# Mutating a minibinder against cystatin Pr15a

The target is cystatin Pr15a, a protein from the assassin bug Platymeris rhadamanthus.

Target sequence: TPKVCAGCPVEVDPNREDIKKSLAHVMAAKNSPDELVRIIKASTQVVNGIKYKVVFEVKNPSTNQVKICKTAYVSRPWEYEGYNVLEFGCKA

The binding site spans several strands and loops, and the design facing it is a helical minibinder of 64 residues.

Starting binder: SARAQAMAALRLLLRNFLRSLRKGDRRAERKGRRFMRDDFTLFGLSAAEVEREFDRGMRRFRAQ

Structure prediction before any mutation:
């Protein structure tokens, strides 16, 4: 069989429900004023927990400015609620 | 294969989880079991497969 890399990032369906739910929680935790337009790309990686990397498009409803954002966060529900956000940044 | 990748990832996550687990912490055990079952069935593993791997790991952990 082909070589398996258990700890490598794996691209996943950006429409998968866990991606939508986790990103919504992260955006709320960051007090983002932006509305999610679409999730472009997502990956998961086994660490101590599951590390998510998500590329997504947002729109500020007040200014109509559109941005592409990237975030990385870790889920470890046996140790803490929510997500440990490692990076969150947007570019117009 | 996707199944082989999912099983390898499950085993790695379980190893990492068990390294951090305190003996007797039943709440963390329950949360870890639920998380792995829910997360890895998204990759096509059955709940039974995940539970078997988790139970095997817990037996070894408790024996230490």
């Amino acid at each position: 069989t082909p070589k398996v890399c258990a700890g490598c990032p794996v691209e996943v369906d950006p429409n998968r429900e866990d991606i939508k739910k986790s990103l919504a929680h992260v955006m709320a935790a960051k007090n983002s004023p932006d509305e999610l337009v679409r999730i472009i790309k997502a990956s998961t990686q086994v660490v101590n927990g599951i590390k998510y990397k998500v590329v997504f498009e947002v729109k500020n409803p007040s200014t109509n400015q559109v941005k592409i954002c990237k975030t990385a966060y870790v889920s470890r529900p046996w140790e803490y609620e929510g997500y440990n956000v490692l990076e969150f940044g947007c570019k117009a | 294969s996707a199944r082989a990748q999912a099983m390898a990832a499950l085993r790695l996550l379980l190893r990492n989880f068990l390294r951090s687990l305190r003996k007797g912490d039943r709440r963390a055990e329950r949360k870890g079991r639920r998380f792995m079952r829910d997360d890895f069935t998204l990759f096509g593993l059955s709940a039974a497969e995940v539970e078997r791997e988790f139970d095997r790991g817990m037996r070894r952990f408790r024996a230490q």

The target offers a hydrophobic center around V46, I50, P77 and W78, accessible backbone at C5 and V47, and charged side chains at R16, D18 and E81. From the binder's first helix, L12, L13 and F17 make nonpolar contacts while Q5 and N16 hydrogen-bond to that backbone. Its second helix presents K31, F35, D39, L42 and F43.

All structures and mutation effects described here come from computation, not from experiment. Each candidate is compared with the parent sequence, the best design at that point, and its mutations carry forward only if it takes that place.

## A9H + L13V + F17Y

The candidate A9H + L13V + F17Y ranks far worse than the parent sequence. In the first helix, binder L13 lies against target V46, G49 and I50, whereas the shorter valine meets only target V47. H9 hydrogen-bonds to the backbone of target V46, and Y17 stays on target W78. The binder shifts, and its L12 loses target A6 and V46. Disturbed hydrophobic packing is a plausible cause, though no single mutation can be blamed.

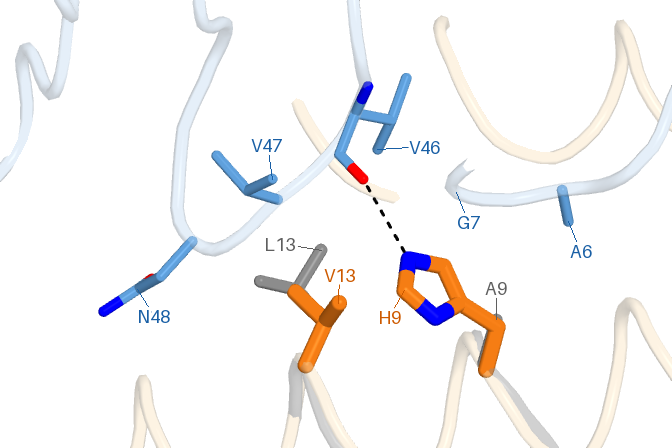
L13V and A9H near target A6, G7, V46 and V47, with the old binder overlaid on the new pose, old side chains in gray, new ones in orange and target residues in blue. Here and below, any dashes link polar atoms that lie close in one sampled model; the text follows the consensus of the predictions, so the two can differ.

## L10F + A28T

L10F + A28T underperforms in silico. Binder position 10 has no lasting contact with the target either way, while T28, in the second helix, leans on target W78, which alanine only grazes. That gain may be outweighed by losses elsewhere: binder L13 leaves target I50, and binder K31 loses target P77 and its salt bridge to target E81.

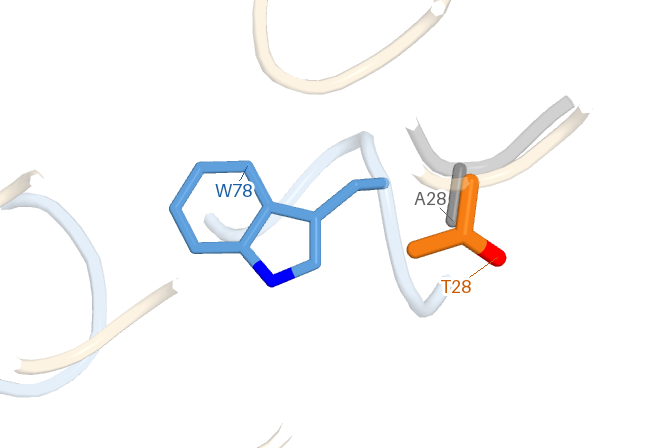
A28T beside target W78.

## F35V

F35V is expected to hurt. From the second helix, binder F35 spreads across target I50, S75, P77 and W78, but valine reaches only P77. Other binder residues pick up hydrophobic contacts, yet these apparently cannot replace a broad ring at the center of the site.

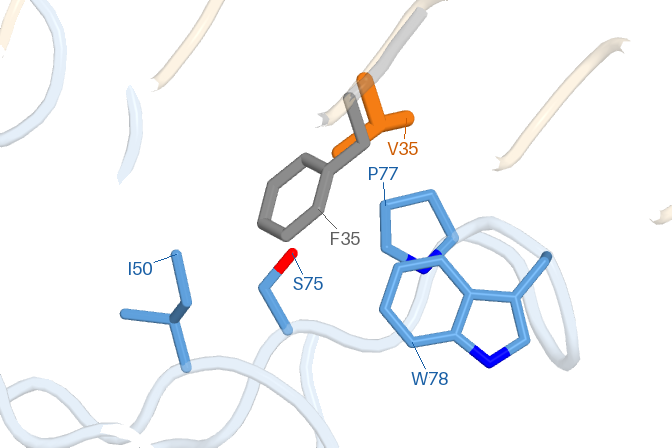
F35V with target I50, S75, P77 and W78.

## Q5M + G32Q + F35W

Together, Q5M + G32Q + F35W are predicted to be severely damaging. In the parent sequence, Q5 bonds to the backbone of target C5, while G32 and F35 lie beside target W78. The candidate cannot be placed reliably on the target, so there are no new contacts to read. Crowding from two larger side chains near target W78 is one possibility.

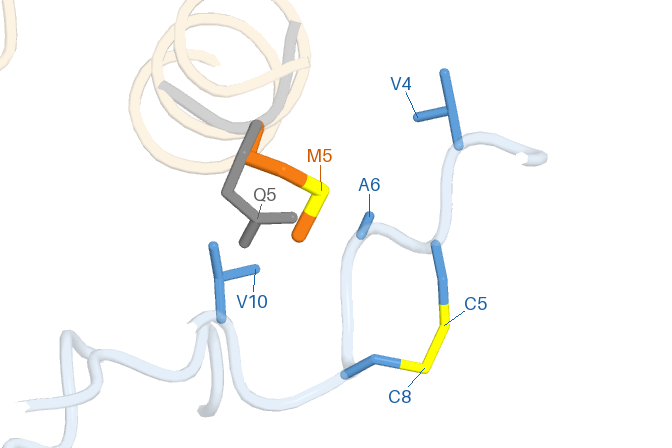
Q5M near target V4, C5 and A6, with the old binder overlaid on the new pose.

## Q5L

Q5L is predicted to be tolerated, ranking about level with the parent sequence, which stays. Near the start of the first helix, leucine gives up the hydrogen bond to target C5 and rests against target V4. The nonpolar contact may roughly repay the lost bond.

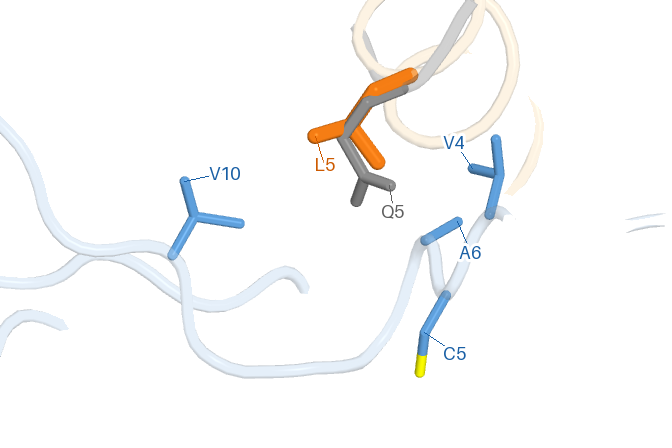
Q5L among target V4, C5, A6 and V10.

## S20V + F35I

S20V + F35I ranks far worse. No dependable binding arrangement emerges from the model. In the parent sequence, S20 only brushes target W78 and F35 covers the hydrophobic center. Isoleucine, like valine, branches near the backbone and lacks a ring, so the result is consistent with F35V, although S20V may contribute.

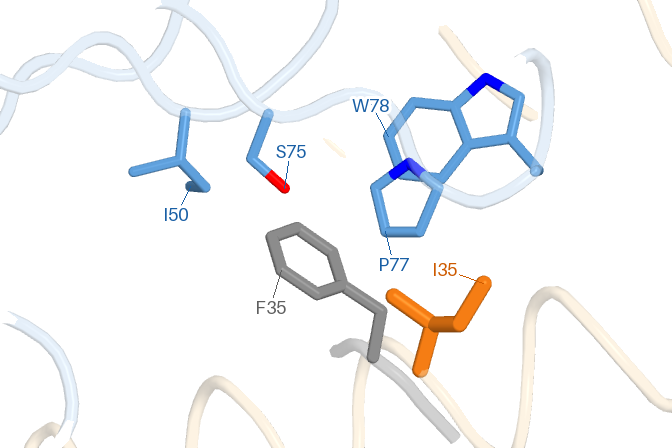
F35I with target I50, S75, P77 and W78.

## L10F + F35H + D39Y

L10F + F35H + D39Y outperforms the starting binder in silico and becomes the parent sequence. Binder D39, in the second helix, holds a negative charge near the equally negative target D18. Tyrosine removes that pairing, lies against target T44 and I50, and hydrogen-bonds to T44. H35 keeps target P77 and W78 but loses I50 and S75, and F10 stays out of the interface. The contacts suggest D39Y as the source of the gain, but it is not tested alone.

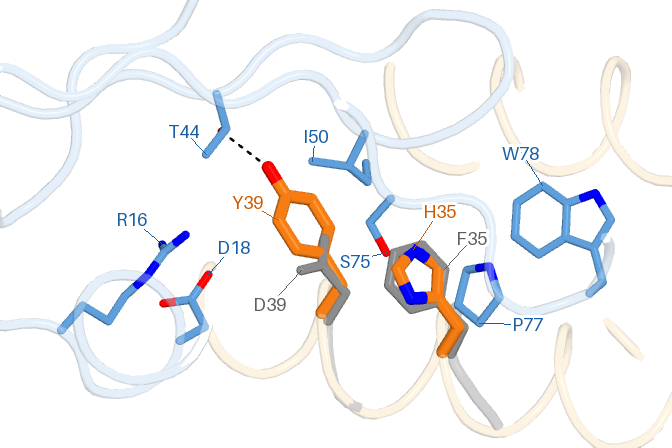
F35H and D39Y with target D18, T44, I50, P77 and W78.

## Q5V + A9E

With Q5V + A9E, the design ranks worse. V5 still touches target V4 but cannot bond to target C5. Further along the first helix, E9 adds contact with target V46 and a hydrogen bond to the backbone of target G7. Meanwhile binder L13 loses target I50 and W78, so the new bond may come at the expense of central packing.

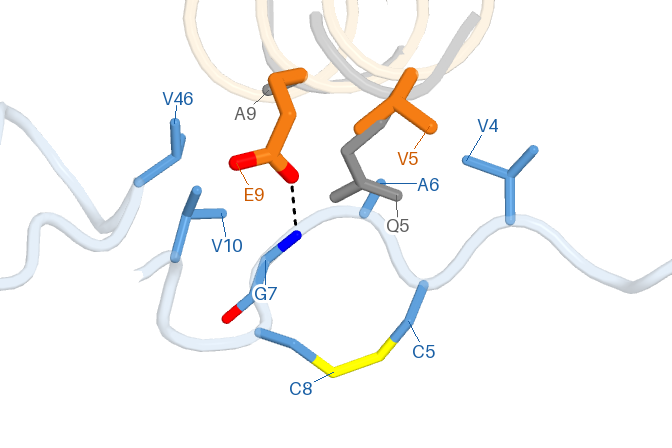
A9E and Q5V near target V4, C5, A6, G7 and V46.

## K31Y

K31Y is predicted to be damaging. Both lysine and tyrosine at this second-helix position lie along target P77 and W78, but only lysine forms a salt bridge with target E81. Lysine probably suits the spot because it combines a nonpolar stem with a positive tip.

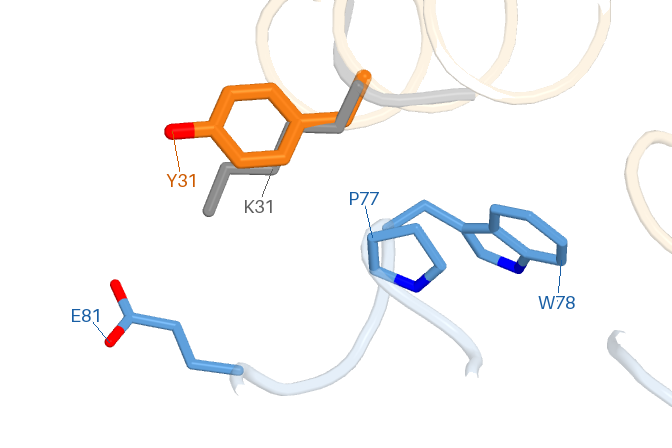
K31Y beside target P77, W78 and E81.

## Y39K + F43T

Y39K + F43T ranks about the same and is not carried forward. K39 gives up target T44 but keeps target I50, forms a salt bridge with target D18 and hydrogen-bonds to target Y52. The small T43 loses the contacts that F43 makes with target V12 and R16. A gain may be cancelling a loss, or both effects may be small.

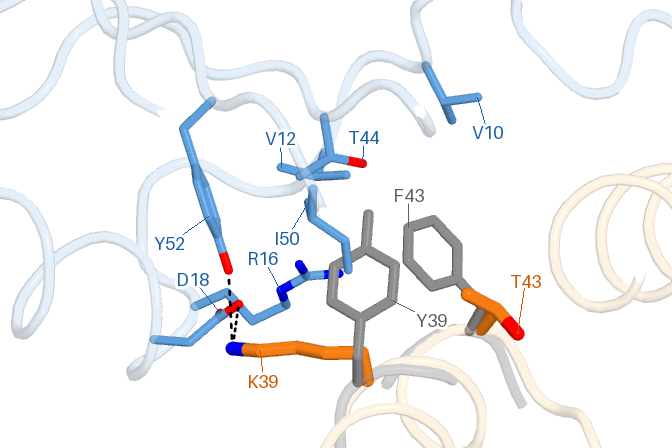
Y39K and F43T with target V12, R16, D18, T44, I50 and Y52.

## Y39T + L42W

The pair Y39T + L42W underperforms in silico. T39 still meets target I50 but loses both packing and hydrogen bonding with target T44. W42 adds target E17 to the R16 and D18 that leucine already touches, and binder K31 slips off target W78. Extra bulk at the charged edge seemingly fails to make up for a shorter side chain at binder position 39.

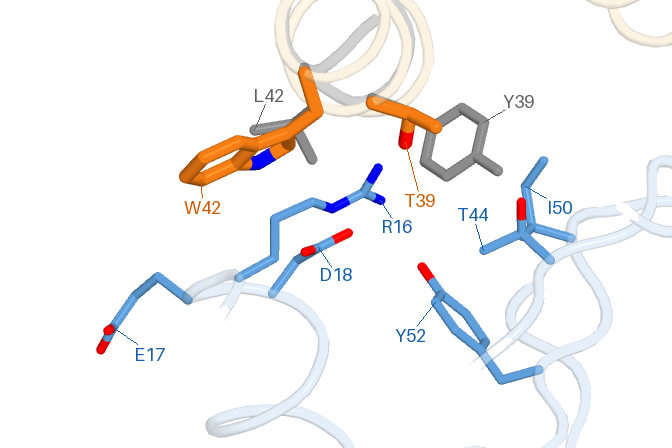
L42W and Y39T with target R16, E17, D18, T44 and I50.

## F43E

F43E is predicted to be advantageous, and this candidate becomes the parent sequence. In the second helix, F43 rests on target V12 and R16, whereas glutamate forms a salt bridge with R16. As the only mutation, it earns the credit: matching the arginine's positive charge appears to be worth more than covering it with a ring.

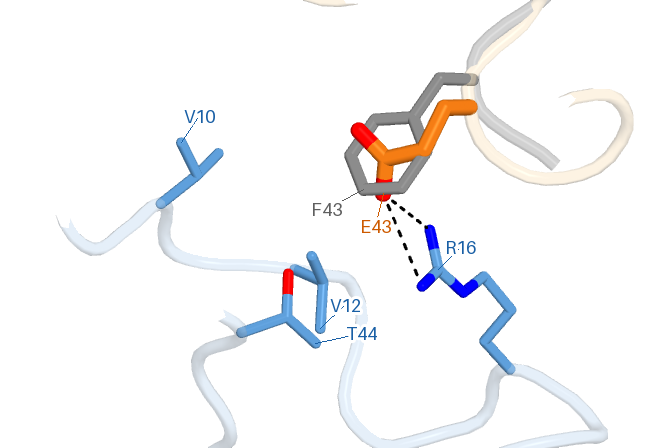
F43E near target V10, V12, R16 and T44.

## H35F + V50I

H35F + V50I is expected to help slightly, and both mutations join the parent sequence. Restoring F35 recovers target I50 and S75 while keeping P77 and W78. The binder's own position 50, in the third helix, makes no persistent target contact with either side chain. Fuller coverage by phenylalanine is the likelier explanation, though an indirect effect of V50I cannot be excluded.

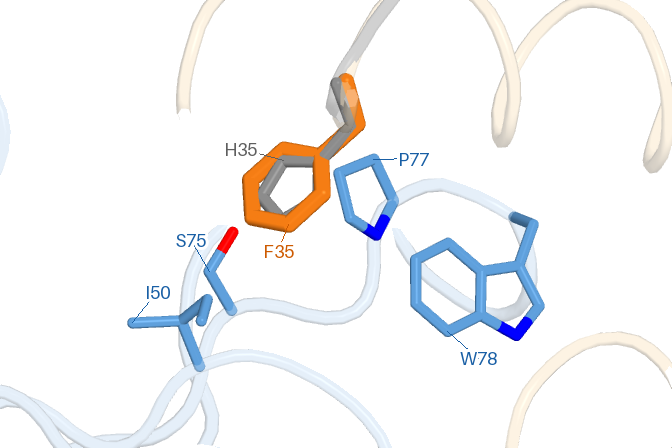
H35F with target I50, S75, P77 and W78.

## S20H + G32Y

S20H + G32Y ranks slightly worse. H20 only skims target N48, while Y32 sets a ring against target W78, where glycine makes little contact. Binder K31 loses target P77 and binder F35 loses target S75, suggesting that the added bulk unsettles its neighbors in the second helix.

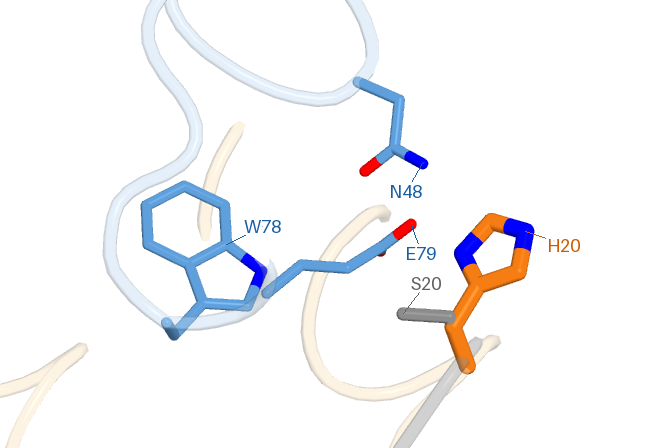
S20H near target N48, W78 and E79.

## L12M + F35Y

L12M + F35Y is expected to hurt. M12 keeps leucine's contacts with target A6 and V46 and adds G7. Y35 retains all of phenylalanine's partners and gains hydrogen bonds to target Y52 and S75. These contacts do not explain the decline, a reminder that more interactions need not mean a better design.

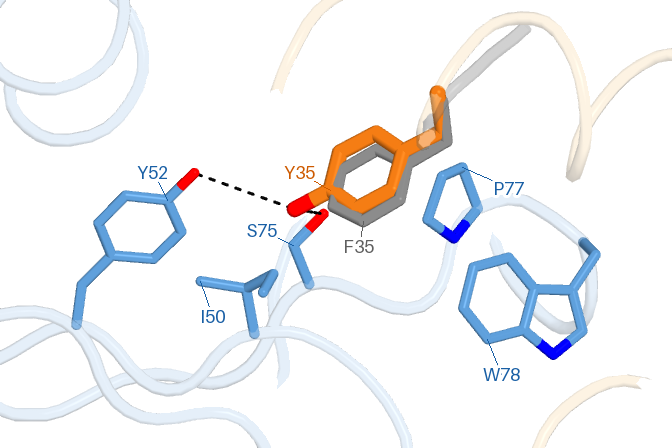
F35Y with target I50, Y52, S75, P77 and W78.

## Q5R + N16L + Y39Q

The combination Q5R + N16L + Y39Q is predicted to be tolerated, with no gain to carry forward. Binder R5 and L16 trade hydrogen bonds to the target backbone for packing against target V4 and V47, respectively. Q39 stays on target I50 and bonds to target D18 and Y52, whereas tyrosine in this parent sequence bonds to target R16 and T44. One set of polar partners seems able to stand in for another.

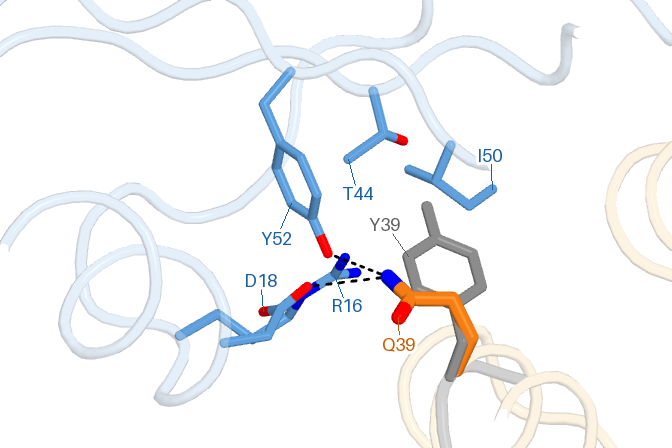
Y39Q among target R16, D18, T44, I50 and Y52.

## R22K + G24N + Y39F

R22K + G24N + Y39F ranks about level, so the parent sequence stands. Binder positions 22 and 24 sit in a loop without stable target contacts. F39 loses tyrosine's hydrogen bonds but still covers target T44 and I50. The hydroxyl therefore looks dispensable, although a new salt bridge between binder R27 and target E81 could be compensating.

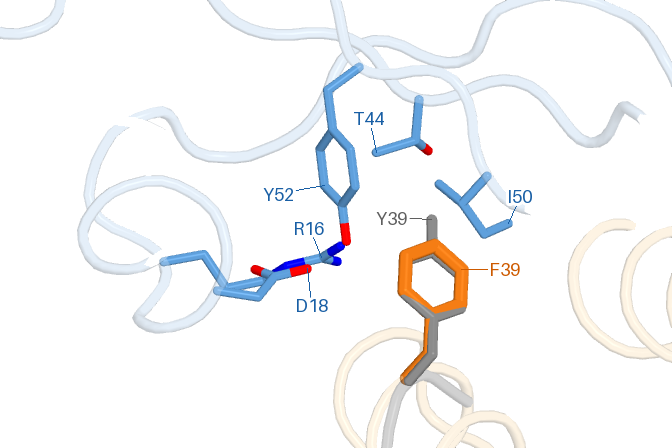
Y39F among target R16, D18, T44, I50 and Y52.

## L42Y

L42Y is expected neither to help nor to hurt, and it is not kept. Tyrosine touches target R16 and D18, as leucine does, and extends to target E17. Covering more of this charged edge apparently adds little.

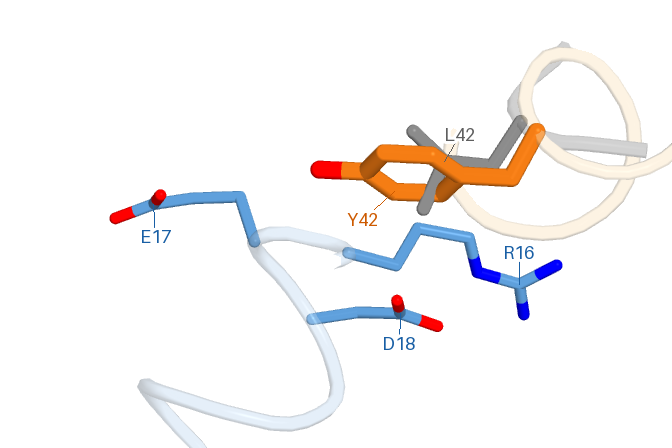
L42Y beside target R16, E17 and D18.

## Q5L + A9E + L42Q

In silico, Q5L + A9E + L42Q performs much like the parent sequence and does not replace it. L5 exchanges the bond to target C5 for contact with target V4 and V10, E9 settles more closely on target A6 and V46, and Q42 adds a hydrogen bond to target D18. Binder Y39 loses its packing against target T44, so gains and losses may balance.

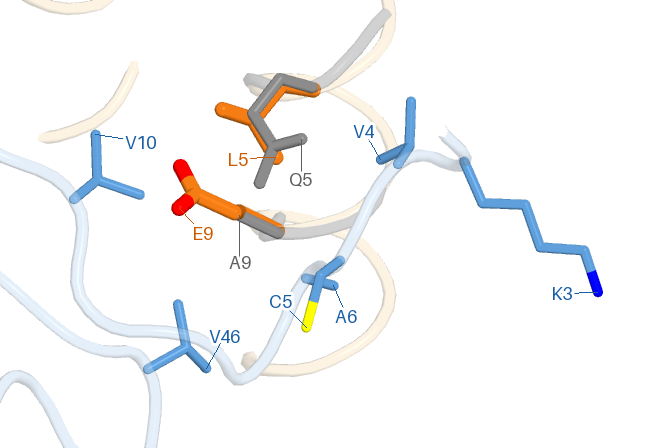
Q5L and A9E near target V4, C5, A6, V10 and V46.

## The resulting design

The best design overall carries L10F + D39Y + F43E + V50I, with binder position 35 back at its original phenylalanine. It ranks far better than the starting binder, and its interface is predicted with confidence.

Final binder: SARAQAMAAFRLLLRNFLRSLRKGDRRAERKGRRFMRDYFTLEGLSAAEIEREFDRGMRRFRAQ

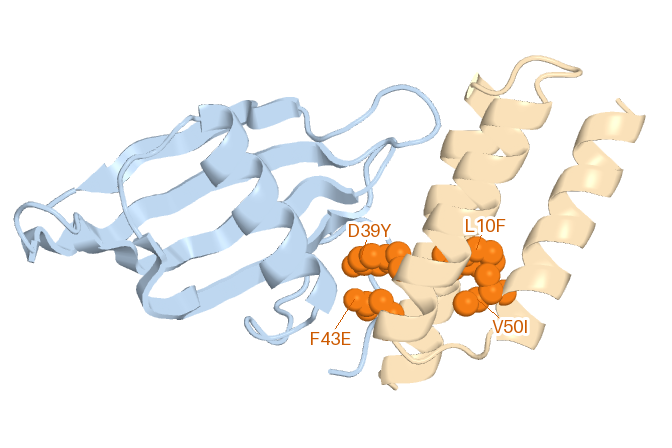
The whole final complex, with the target in pale blue, the binder in pale orange and side chains that differ from the start as orange spheres.

## What this target wants from a binder

The predictions favor a hydrophobic center in which binder F35 covers target I50, S75, P77 and W78, supported by binder L12, L13 and F17. Phenylalanine is the best-supported choice at position 35. Valine ranks worse on its own, histidine appears workable, and isoleucine, tryptophan and tyrosine occur only in combinations that underperform.

Around that center, the predictions favor complementary charge: glutamate at binder position 43 facing target R16, and lysine at binder position 31 near target E81, although the final model shows that lysine only against target P77 and W78. Binder position 39 seems to need a side chain that reaches target I50 without repelling target D18. Tyrosine serves, and candidates with phenylalanine, glutamine or lysine rank similarly, while the one with the shorter threonine ranks worse.

Binder Q5 and N16 hydrogen-bond to the target backbone and binder L42 covers the charged edge, but each can be replaced in some candidates without a predicted cost. The changes to avoid, on this evidence, are losing the ring at binder position 35, disturbing the packing of binder L13, placing an acid next to target D18 and adding bulk around target W78.